User: The target is the flagellar protein FliJ from Oscillospiraceae.

Target sequence: MKKFRFSLDKVLEYKRQVLGLMKSELSRLQLKLRETEKKIEDTNREFEANSKNLTAKMRNGMPSHIIAVYKDYLGRLNRRVISLAEEKKKIANAMAAKRKEIVKMNSDISGLERLRDKQLGEYHAEEIKEQELFIEEFVSHTANSRAV

Starting minibinder: GGATRRDRRRFRRELRRLQRELARVIEDHRGGRATLERVARLMDKVSAAYYDVSALAEPNDDELPALLAGAVPILAQLLQIRAALQ

Predicted complex (target, then binder):
């Protein structure tokens, strides 16, 4: 009886390695998402601080060309937040796509593992059958030898 | 279009000069020598420097807010001194 060997072991090992790479890429995207969220938070905080300063200073009589500078700067901060929100959406979409790839790869790996378990079970059943035939032949041979 | 690296270096140099002028105005204000006219002139210089650079930049320039941010604190301090002189 040959030792059990699963013919797709190398395919299974390969798919496990690819799964590891997919998980690493998802982790990289998660970090990038957190960094983008931090930038959005920081930019919003600066917007609010400068908006409060503008409001307070306008009540004290502010030259119109200085008001224009504050309004321009606030507008640029708002456009930066919009740009960062678009980047965040792209990262979220890439993460969703990668998660779907991971789910499919896990399914493929599980299918191969089930196939291997089935073949191992068939191998064990054949091993038992061979053992039973050996015992029957041994008993028969031993009985004939004693009938001297 | 867009602001060149040389334009940005020129603006940063201008900001350092304007910050030194602000430091002198702050010192003179503490000594009671600052005037509304001097504060207004410096505000005009900072405003002009701001718009000179902002006119060269593309609307979505990612570095522009950080570059322009240096001018805003200078104006804020000048407005505080102006309020105290009125």
């Amino acid at each position: 009886m040959k030792k059990f060997r699963f013919s797709l072991d190398k395919v299974l090992e390969y798919k496990r390695q690819v799964l590891g790479l997919m998980k690493s890429e998802l982790s990289r995207l998660q970090l990038k998402l957190r960094e983008t969220e931090k930038k959005i938070e920081d930019t919003n905080r600066e917007f609010e601080a400068n908006s409060k300063n503008l409001t307070a200073k306008m009540r004290n009589g502010m030259p119109s060309h200085i008001i224009a500078v504050y309004k321009d700067y606030l507008g640029r901060l708002n456009r930066r937040v919009i740009s960062l929100a678009e980047e965040k959406k792209k990262i979220a979409n890439a993460m969703a796509a990668k998660r779907k790839e991971i789910v499919k790869m896990n399914s493929d790996i599980s299918g191969l593992e089930r196939l291997r378990d089935k073949q191992l079970g068939e191998y064990h059943a054949e091993e038992i059958k061979e053992q039973e035939l050996f015992i029957e032949e041994f008993v028969s041979h031993t009985a004939n030898s004693r009938a001297v | 279009g867009g602001a060149t690296r040389r334009d940005r270096r020129r603006f940063r140099r201008e900001l350092r000069r304007l910050q030194r002028e602000l430091a002198r105005v702050i010192e003179d204000h503490r000594g009671g020598r600052a005037t509304l006219e001097r504060v207004a002139r410096l505000m005009d210089k900072v405003s002009a420097a701001y718009y000179d650079v902002s006119a060269l930049a593309e609307p979505n320039d990612d570095e522009l807010p950080a570059l322009l941010a240096g001018a805003v604190p200078i104006l804020a301090q000048l407005l505080q001194i102006r309020a105290a002189l009125q």

All structures and binding outcomes here come from computation, not from measurement.

The first trial puts phenylalanine in place of Leu75, in the binder's third helix. What happens?

Reply: The starting design has no reliable pose, so the leucine has no contacts to describe. The mutation is expected to hurt and is dropped. The variant cannot be placed reliably either, which leaves the result unexplained.

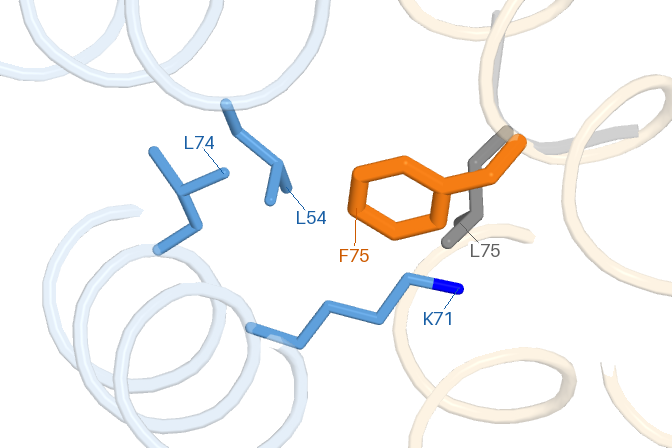
Phenylalanine (orange) in place of binder Leu75 (gray), with the old binder laid onto the new pose and target Leu54, Lys71 and Leu74 in blue. In every panel, a dashed line is a polar contact in that particular model; a bond that most other predictions lack is treated as absent in the text.

User: What about glutamine in place of Pro73, in the same helix?

Reply: The proline likewise has no dependable contacts. This mutation is predicted to strengthen binding greatly, and the variant becomes the working design. It has a defined pose, yet Gln73 makes no lasting contact with the target. Proline lacks the backbone hydrogen bond donor that a regular helix uses, so removing it probably steadies the helix and positions its other residues.

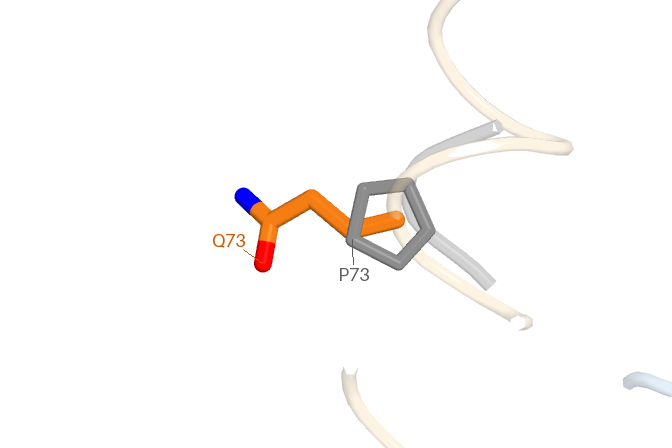
Glutamine in place of binder Pro73, with no target residue close enough to draw.

User: And methionine in place of Tyr51, in the second helix, with histidine in place of Ala57, in the following loop?

Reply: Tyr51 rests against target Val69 and hydrogen bonds to its backbone, while the backbone of Ala57 bonds to target Arg76. The pair is predicted to be very damaging and is discarded. No reliable pose remains, and the contacts do not reveal which mutation is responsible.

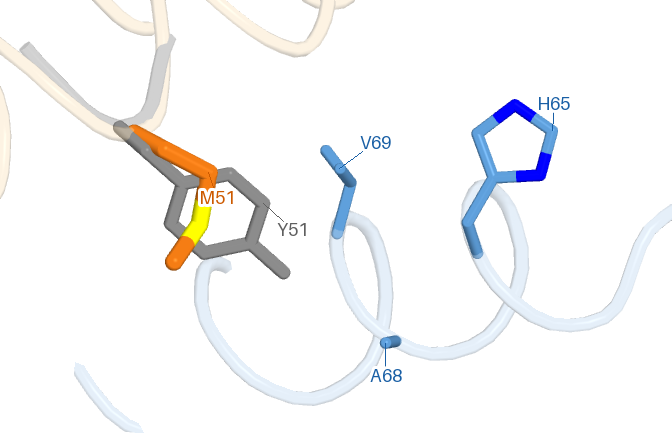
Methionine in place of binder Tyr51, laid onto the earlier pose beside target His65, Ala68 and Val69.

User: How does the second helix take glutamine in place of Met43 and aspartate in place of Ser54?

Reply: Met43 grazes target Pro63 and Ile66, and the backbone of Ser54 hydrogen bonds to target Arg76. The variant is a poorer predicted binder and is set aside. It sits differently, with Gln43 against target Ile82 and Asp54 in a salt bridge with target Lys71. These contacts apparently fail to make up for the earlier arrangement.

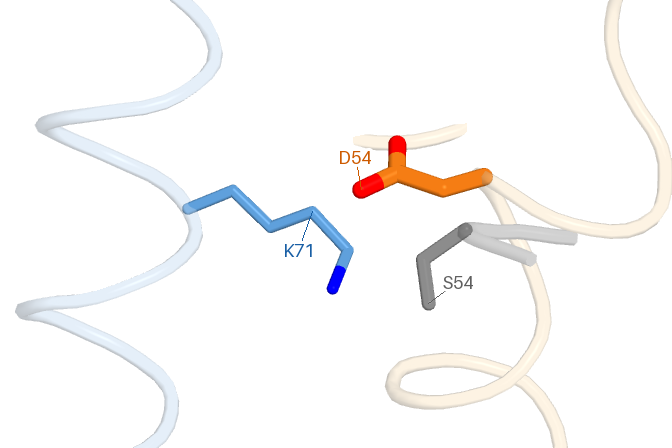
Aspartate in place of binder Ser54 near target Lys71, with the old binder laid onto the new pose.

User: What of threonine in place of Met43, with lysine in place of Gln80 in the third helix?

Reply: Met43 lightly contacts target Pro63 and Ile66, and Gln80 just reaches target Lys57. The pair is predicted to weaken binding, so neither is kept. Thr43 lies against target Ile66, Lys80 has no stable partner, and binder Asn60 loses a hydrogen bond to target Ser83. Threonine's shorter reach or repulsion between the lysines could contribute.

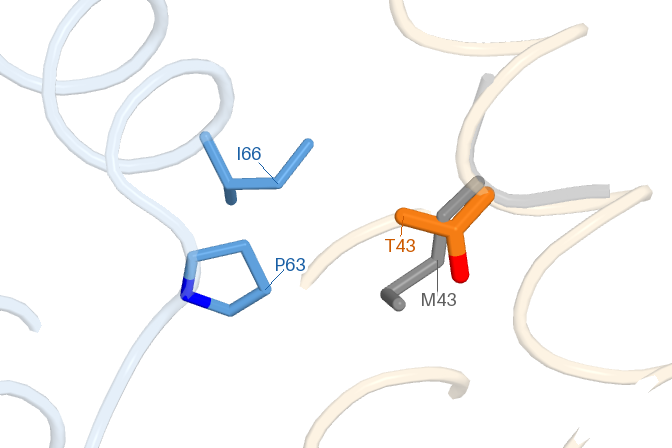
Threonine in place of binder Met43, with target Pro63 and Ile66.

User: Suppose the third helix gets lysine in place of Leu68 and asparagine in place of Arg82?

Reply: Leu68 leans on target Tyr73. Arg82 hydrogen bonds to the backbone of target Gly61 and lies against target Pro63. These mutations are expected to hurt badly and are dropped. Lys68 still meets target Tyr73 but also presses against the positively charged target Arg76, which loses its bond to the backbone of binder Ala57. Asn82 makes no lasting contact. Both charge repulsion and the loss of arginine's reach are plausible causes.

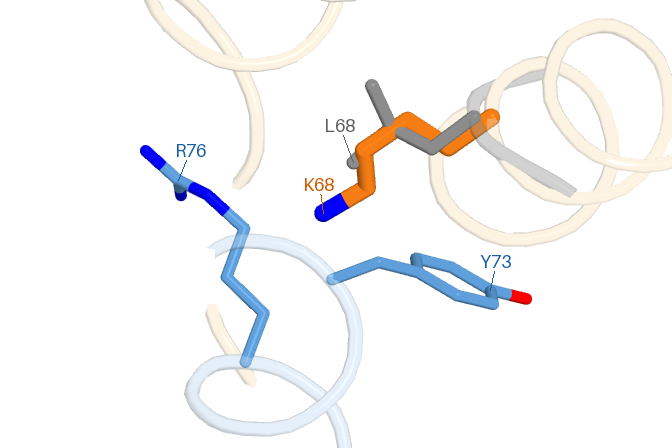
Lysine in place of binder Leu68, with target Tyr73 and Arg76.

User: What does glutamine in place of Arg38 do in the second helix?

Reply: Arg38 has no regular partner on the target. The mutation is predicted to be tolerated, with little change, and the working design stays as it is. Glutamine finds no partner either, which probably explains the indifference.

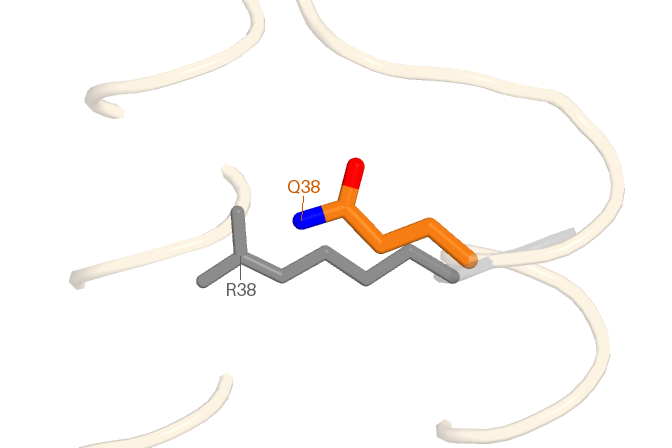
Glutamine in place of binder Arg38, with no target residue close enough to draw.

User: And arginine in place of Tyr50, further along that helix?

Reply: Tyr50 nestles among target Val69, Asp72 and Tyr73, hydrogen bonding to Asp72 and to the backbone of Tyr73. The variant is a far poorer predicted binder and is rejected. It has no dependable pose. Arginine could in principle pair with the aspartate, but its flexible chain probably cannot reproduce the fit of a flat ring tipped with a hydroxyl.

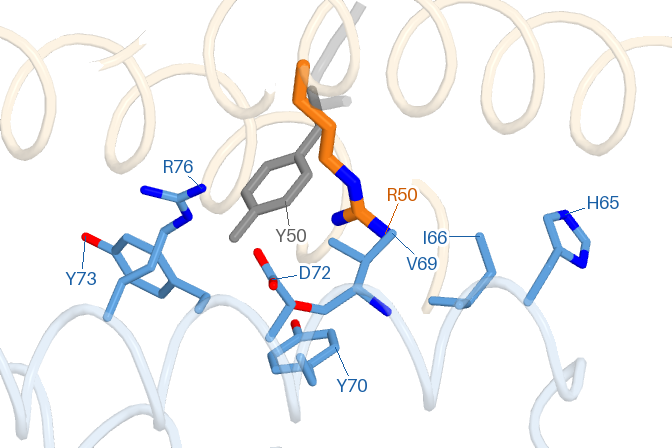
Arginine in place of binder Tyr50, laid onto the earlier pose among target residues including Val69, Asp72 and Tyr73.

User: How about glutamate in place of Leu79, in the third helix?

Reply: Leu79 sits against target Lys57, Met62 and Ile66. Predicted binding is about the same, and leucine stays. Glu79 keeps the contacts with Lys57 and Met62 but loses Ile66. Elsewhere, binder Ala69 meets target Tyr73, and the backbone of binder Ala76 hydrogen bonds to target Tyr70. These gains may offset the lost hydrophobic contact.

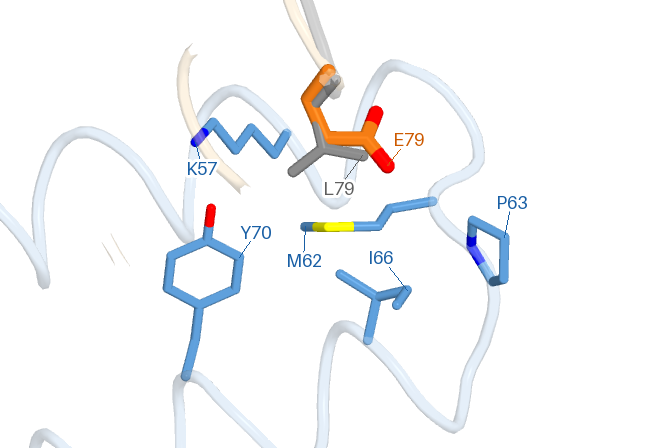
Glutamate in place of binder Leu79, with target Lys57, Met62, Pro63, Ile66 and Tyr70.

User: What follows from tryptophan in place of Tyr50 and tyrosine in place of Ala55, both in the second helix?

Reply: Tyr50 fits against target Val69, Asp72 and Tyr73, while Ala55 only brushes target Arg76. The pair is predicted to weaken binding sharply and is discarded. The binder no longer settles into a clear pose. Both replacements are bulkier, so crowding is possible, and tryptophan also lacks tyrosine's hydroxyl.

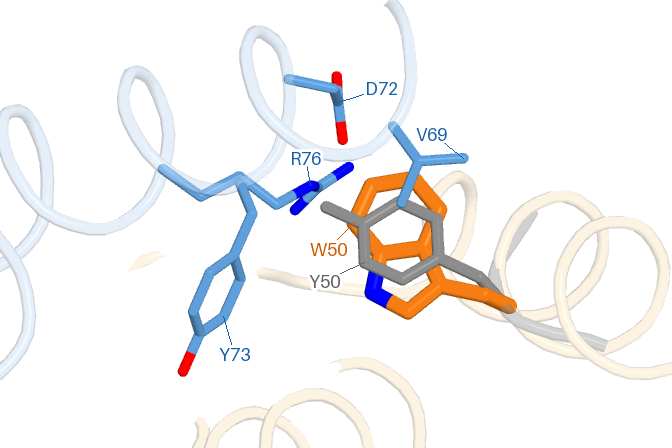
Tryptophan in place of binder Tyr50, laid onto the earlier pose with target Val69, Asp72, Tyr73 and Arg76.

User: And phenylalanine in place of Tyr50, with methionine in place of Leu75?

Reply: Tyr50 hydrogen bonds to target Asp72 and Tyr73, and Leu75 covers target Ile66 and Val69. This combination is predicted to be severely damaging, so it is not kept. No trustworthy pose emerges. Phenylalanine retains the ring without the hydroxyl, which suggests that the hydrogen bonds matter, though the methionine may share the blame.

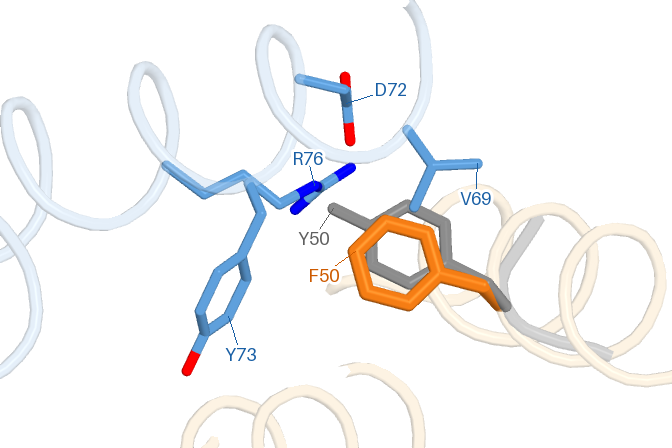
Phenylalanine in place of binder Tyr50, laid onto the earlier pose with target Val69, Asp72, Tyr73 and Arg76.

User: What about asparagine in place of Ser47, in the second helix?

Reply: Ser47 skims target His65, Ile66 and Val69. The mutation is expected to hurt greatly, and serine stays. The variant's placement is uncertain. Perhaps this spot has room for a small side chain but not for a larger amide that needs hydrogen bond partners.

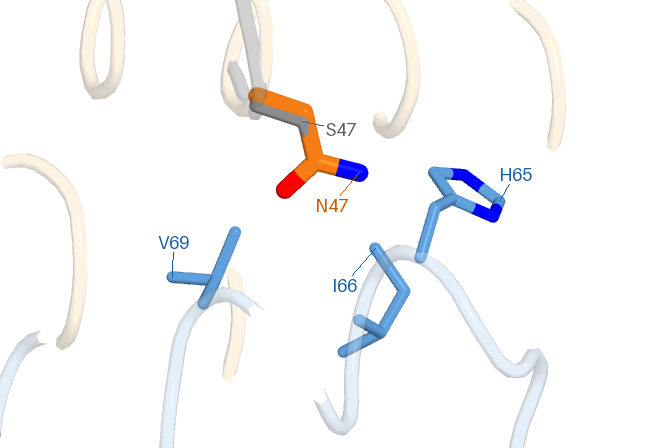
Asparagine in place of binder Ser47, laid onto the earlier pose with target His65, Ile66 and Val69.

User: And phenylalanine in place of Asp44, one helical turn earlier?

Reply: Asp44 hydrogen bonds to target His65. The variant is a much poorer predicted binder and is dropped. It lacks a reliable pose, possibly because phenylalanine cannot make that bond and puts a large nonpolar ring where a short polar group fits.

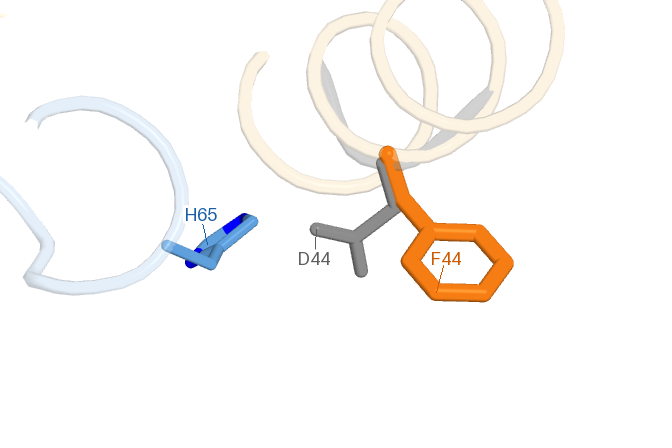
Phenylalanine in place of binder Asp44, laid onto the earlier pose beside target His65.

User: What happens with glutamate in place of Tyr51 and, early in the third helix, phenylalanine in place of Pro65?

Reply: Tyr51 touches target Val69 and bonds to its backbone, while Pro65 only grazes target Tyr73 and Arg80. The pair is expected to help, and both mutations join Gln73 in the working design. Glu51 has no persistent target contact, but Phe65 lies against target Arg76, Leu77 and Arg80. An aromatic ring suits leucine and the long stems of arginines, and losing proline may also firm up the helix. That points toward Phe65, although no trial separates the two mutations.

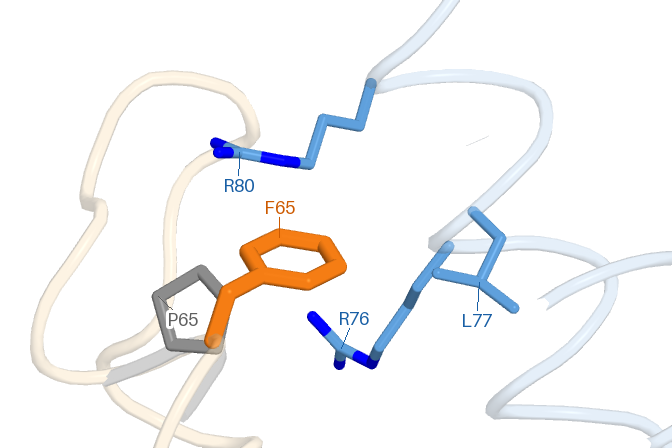
Phenylalanine in place of binder Pro65, with target Arg76, Leu77 and Arg80.

User: What of alanine in place of Asp62 and lysine in place of Arg82, at opposite ends of the third helix?

Reply: Asp62 forms salt bridges with target Lys39 and Arg80, and Arg82 holds the target loop at Gly61 and Pro63. The pair is predicted to weaken binding and is set aside. Ala62 has no stable partner, and Lys82 just brushes target Asn60 and Gly61. Binder Ala57 and Pro59 lose their backbone bonds to target Arg76 and Arg80, respectively. Binder Phe65 and Ala69 gain contact with target Tyr73, as does binder Leu68 with target Arg76, but this seems too little to replace the polar interactions.

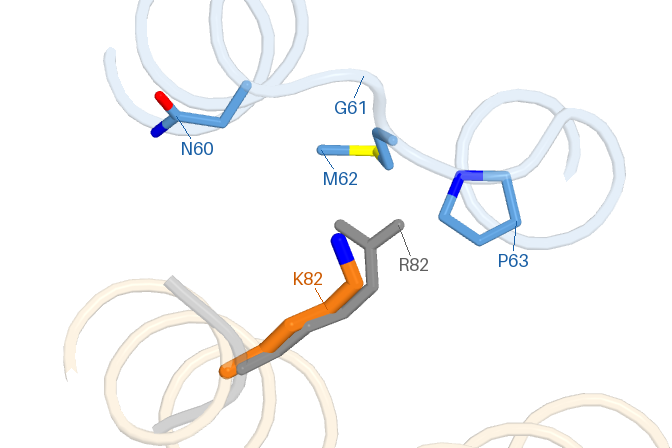
Lysine in place of binder Arg82, with target Asn60, Gly61, Met62 and Pro63.

User: How does histidine in place of Tyr50 fare?

Reply: Tyr50 still engages target Val69, Asp72 and Tyr73. The mutation is predicted to be highly damaging, so tyrosine stays. The binder shifts to another pose, where His50 hydrogen bonds to target Tyr14. The smaller ring probably cannot reach the partners of tyrosine's hydroxyl.

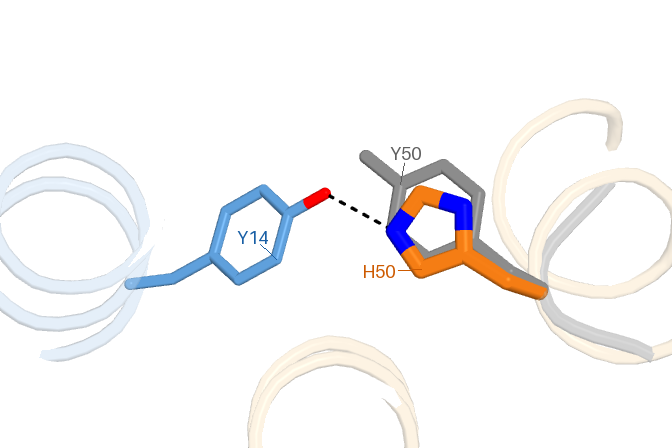
Histidine in place of binder Tyr50 near target Tyr14, with the old binder laid onto the new pose.

User: And proline in place of Gln86, at the binder's C-terminus?

Reply: Gln86 makes only glancing contact with target Asn60. The mutation is predicted to be roughly neutral and is not adopted. Pro86 has no lasting contact, and outside the helix it presumably has little structure to disturb.

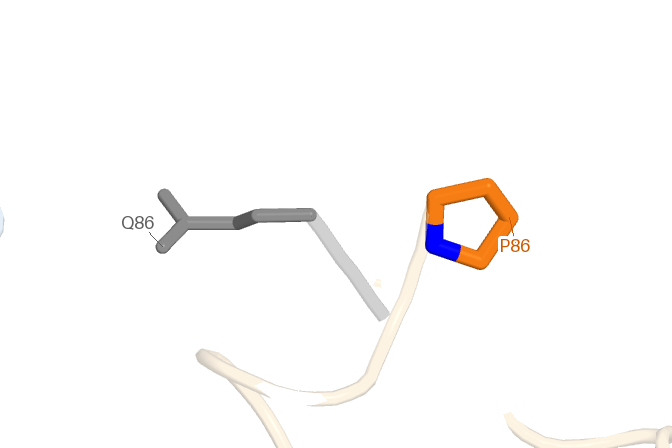
Proline in place of binder Gln86, with the old binder laid onto the new pose and no target residue close enough to draw.

User: What about isoleucine in place of Ala57, in the loop?

Reply: Ala57 bonds through its backbone to target Arg76. Isoleucine is predicted to be tolerated without a clear gain, so alanine remains. Ile57 rests against that arginine instead of hydrogen bonding to it, and binder Leu79 gains contact with target Ile66. The exchange appears about even.

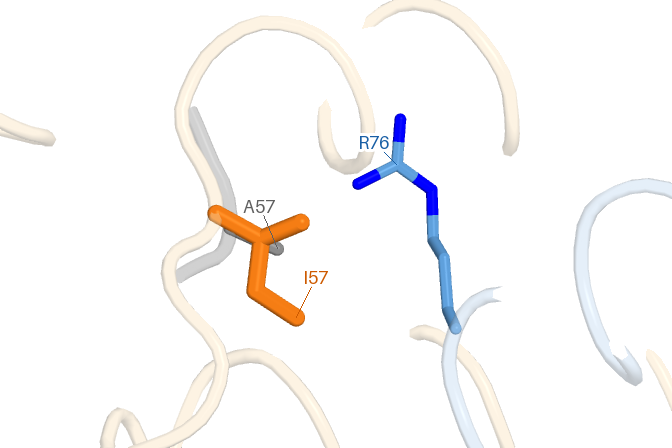
Isoleucine in place of binder Ala57, with target Arg76.

User: Which design is best overall, and what does this target want from a binder?

Reply: The best has glutamine in place of Pro73, glutamate in place of Tyr51 and phenylalanine in place of Pro65. It is a far better predicted binder than the start, with a confidently modelled interface.

Final sequence: GGATRRDRRRFRRELRRLQRELARVIEDHRGGRATLERVARLMDKVSAAYEDVSALAEPNDDELFALLAGAVQILAQLLQIRAALQ

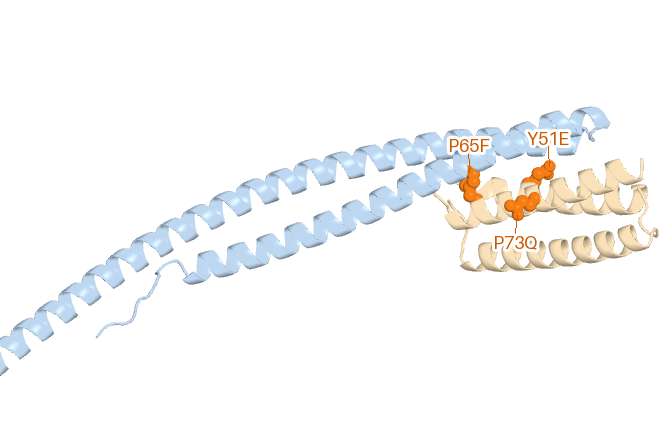
The final complex, with the target pale blue, the binder pale orange and side chains that differ from the start as orange spheres.

The predictions favor a third helix free of proline, most clearly at position 73, that presents a hydrophobic face. Binder Phe65 covers target Arg76, Leu77 and Arg80. Binder Leu68, Val72 and Leu75 line target Val69, Tyr70 and Tyr73, and binder Leu79 meets target Lys57, Met62 and Tyr70. From the second helix, binder Met43 adds nonpolar contact with target Pro63 and Ile66.

They also favor well-placed polar groups, especially tyrosine at binder position 50, where every variant tried is a much poorer predicted binder. Binder Asp44 bonds to target His65, and the backbone at binder positions 54, 57 and 59 engages target Arg76 and Arg80. An acid at binder position 62 pairs with target Lys39 and Arg80, while binder Arg82 reaches the backbone of target Gly61, though the evidence for these two comes from paired mutations.

Binder positions 38, 57, 79 and 86 allow some variation. The predictions argue against replacing binder Tyr50, enlarging Ser47 or putting a nonpolar ring at position 44, and, less certainly, against adding positive charge beside target Arg76.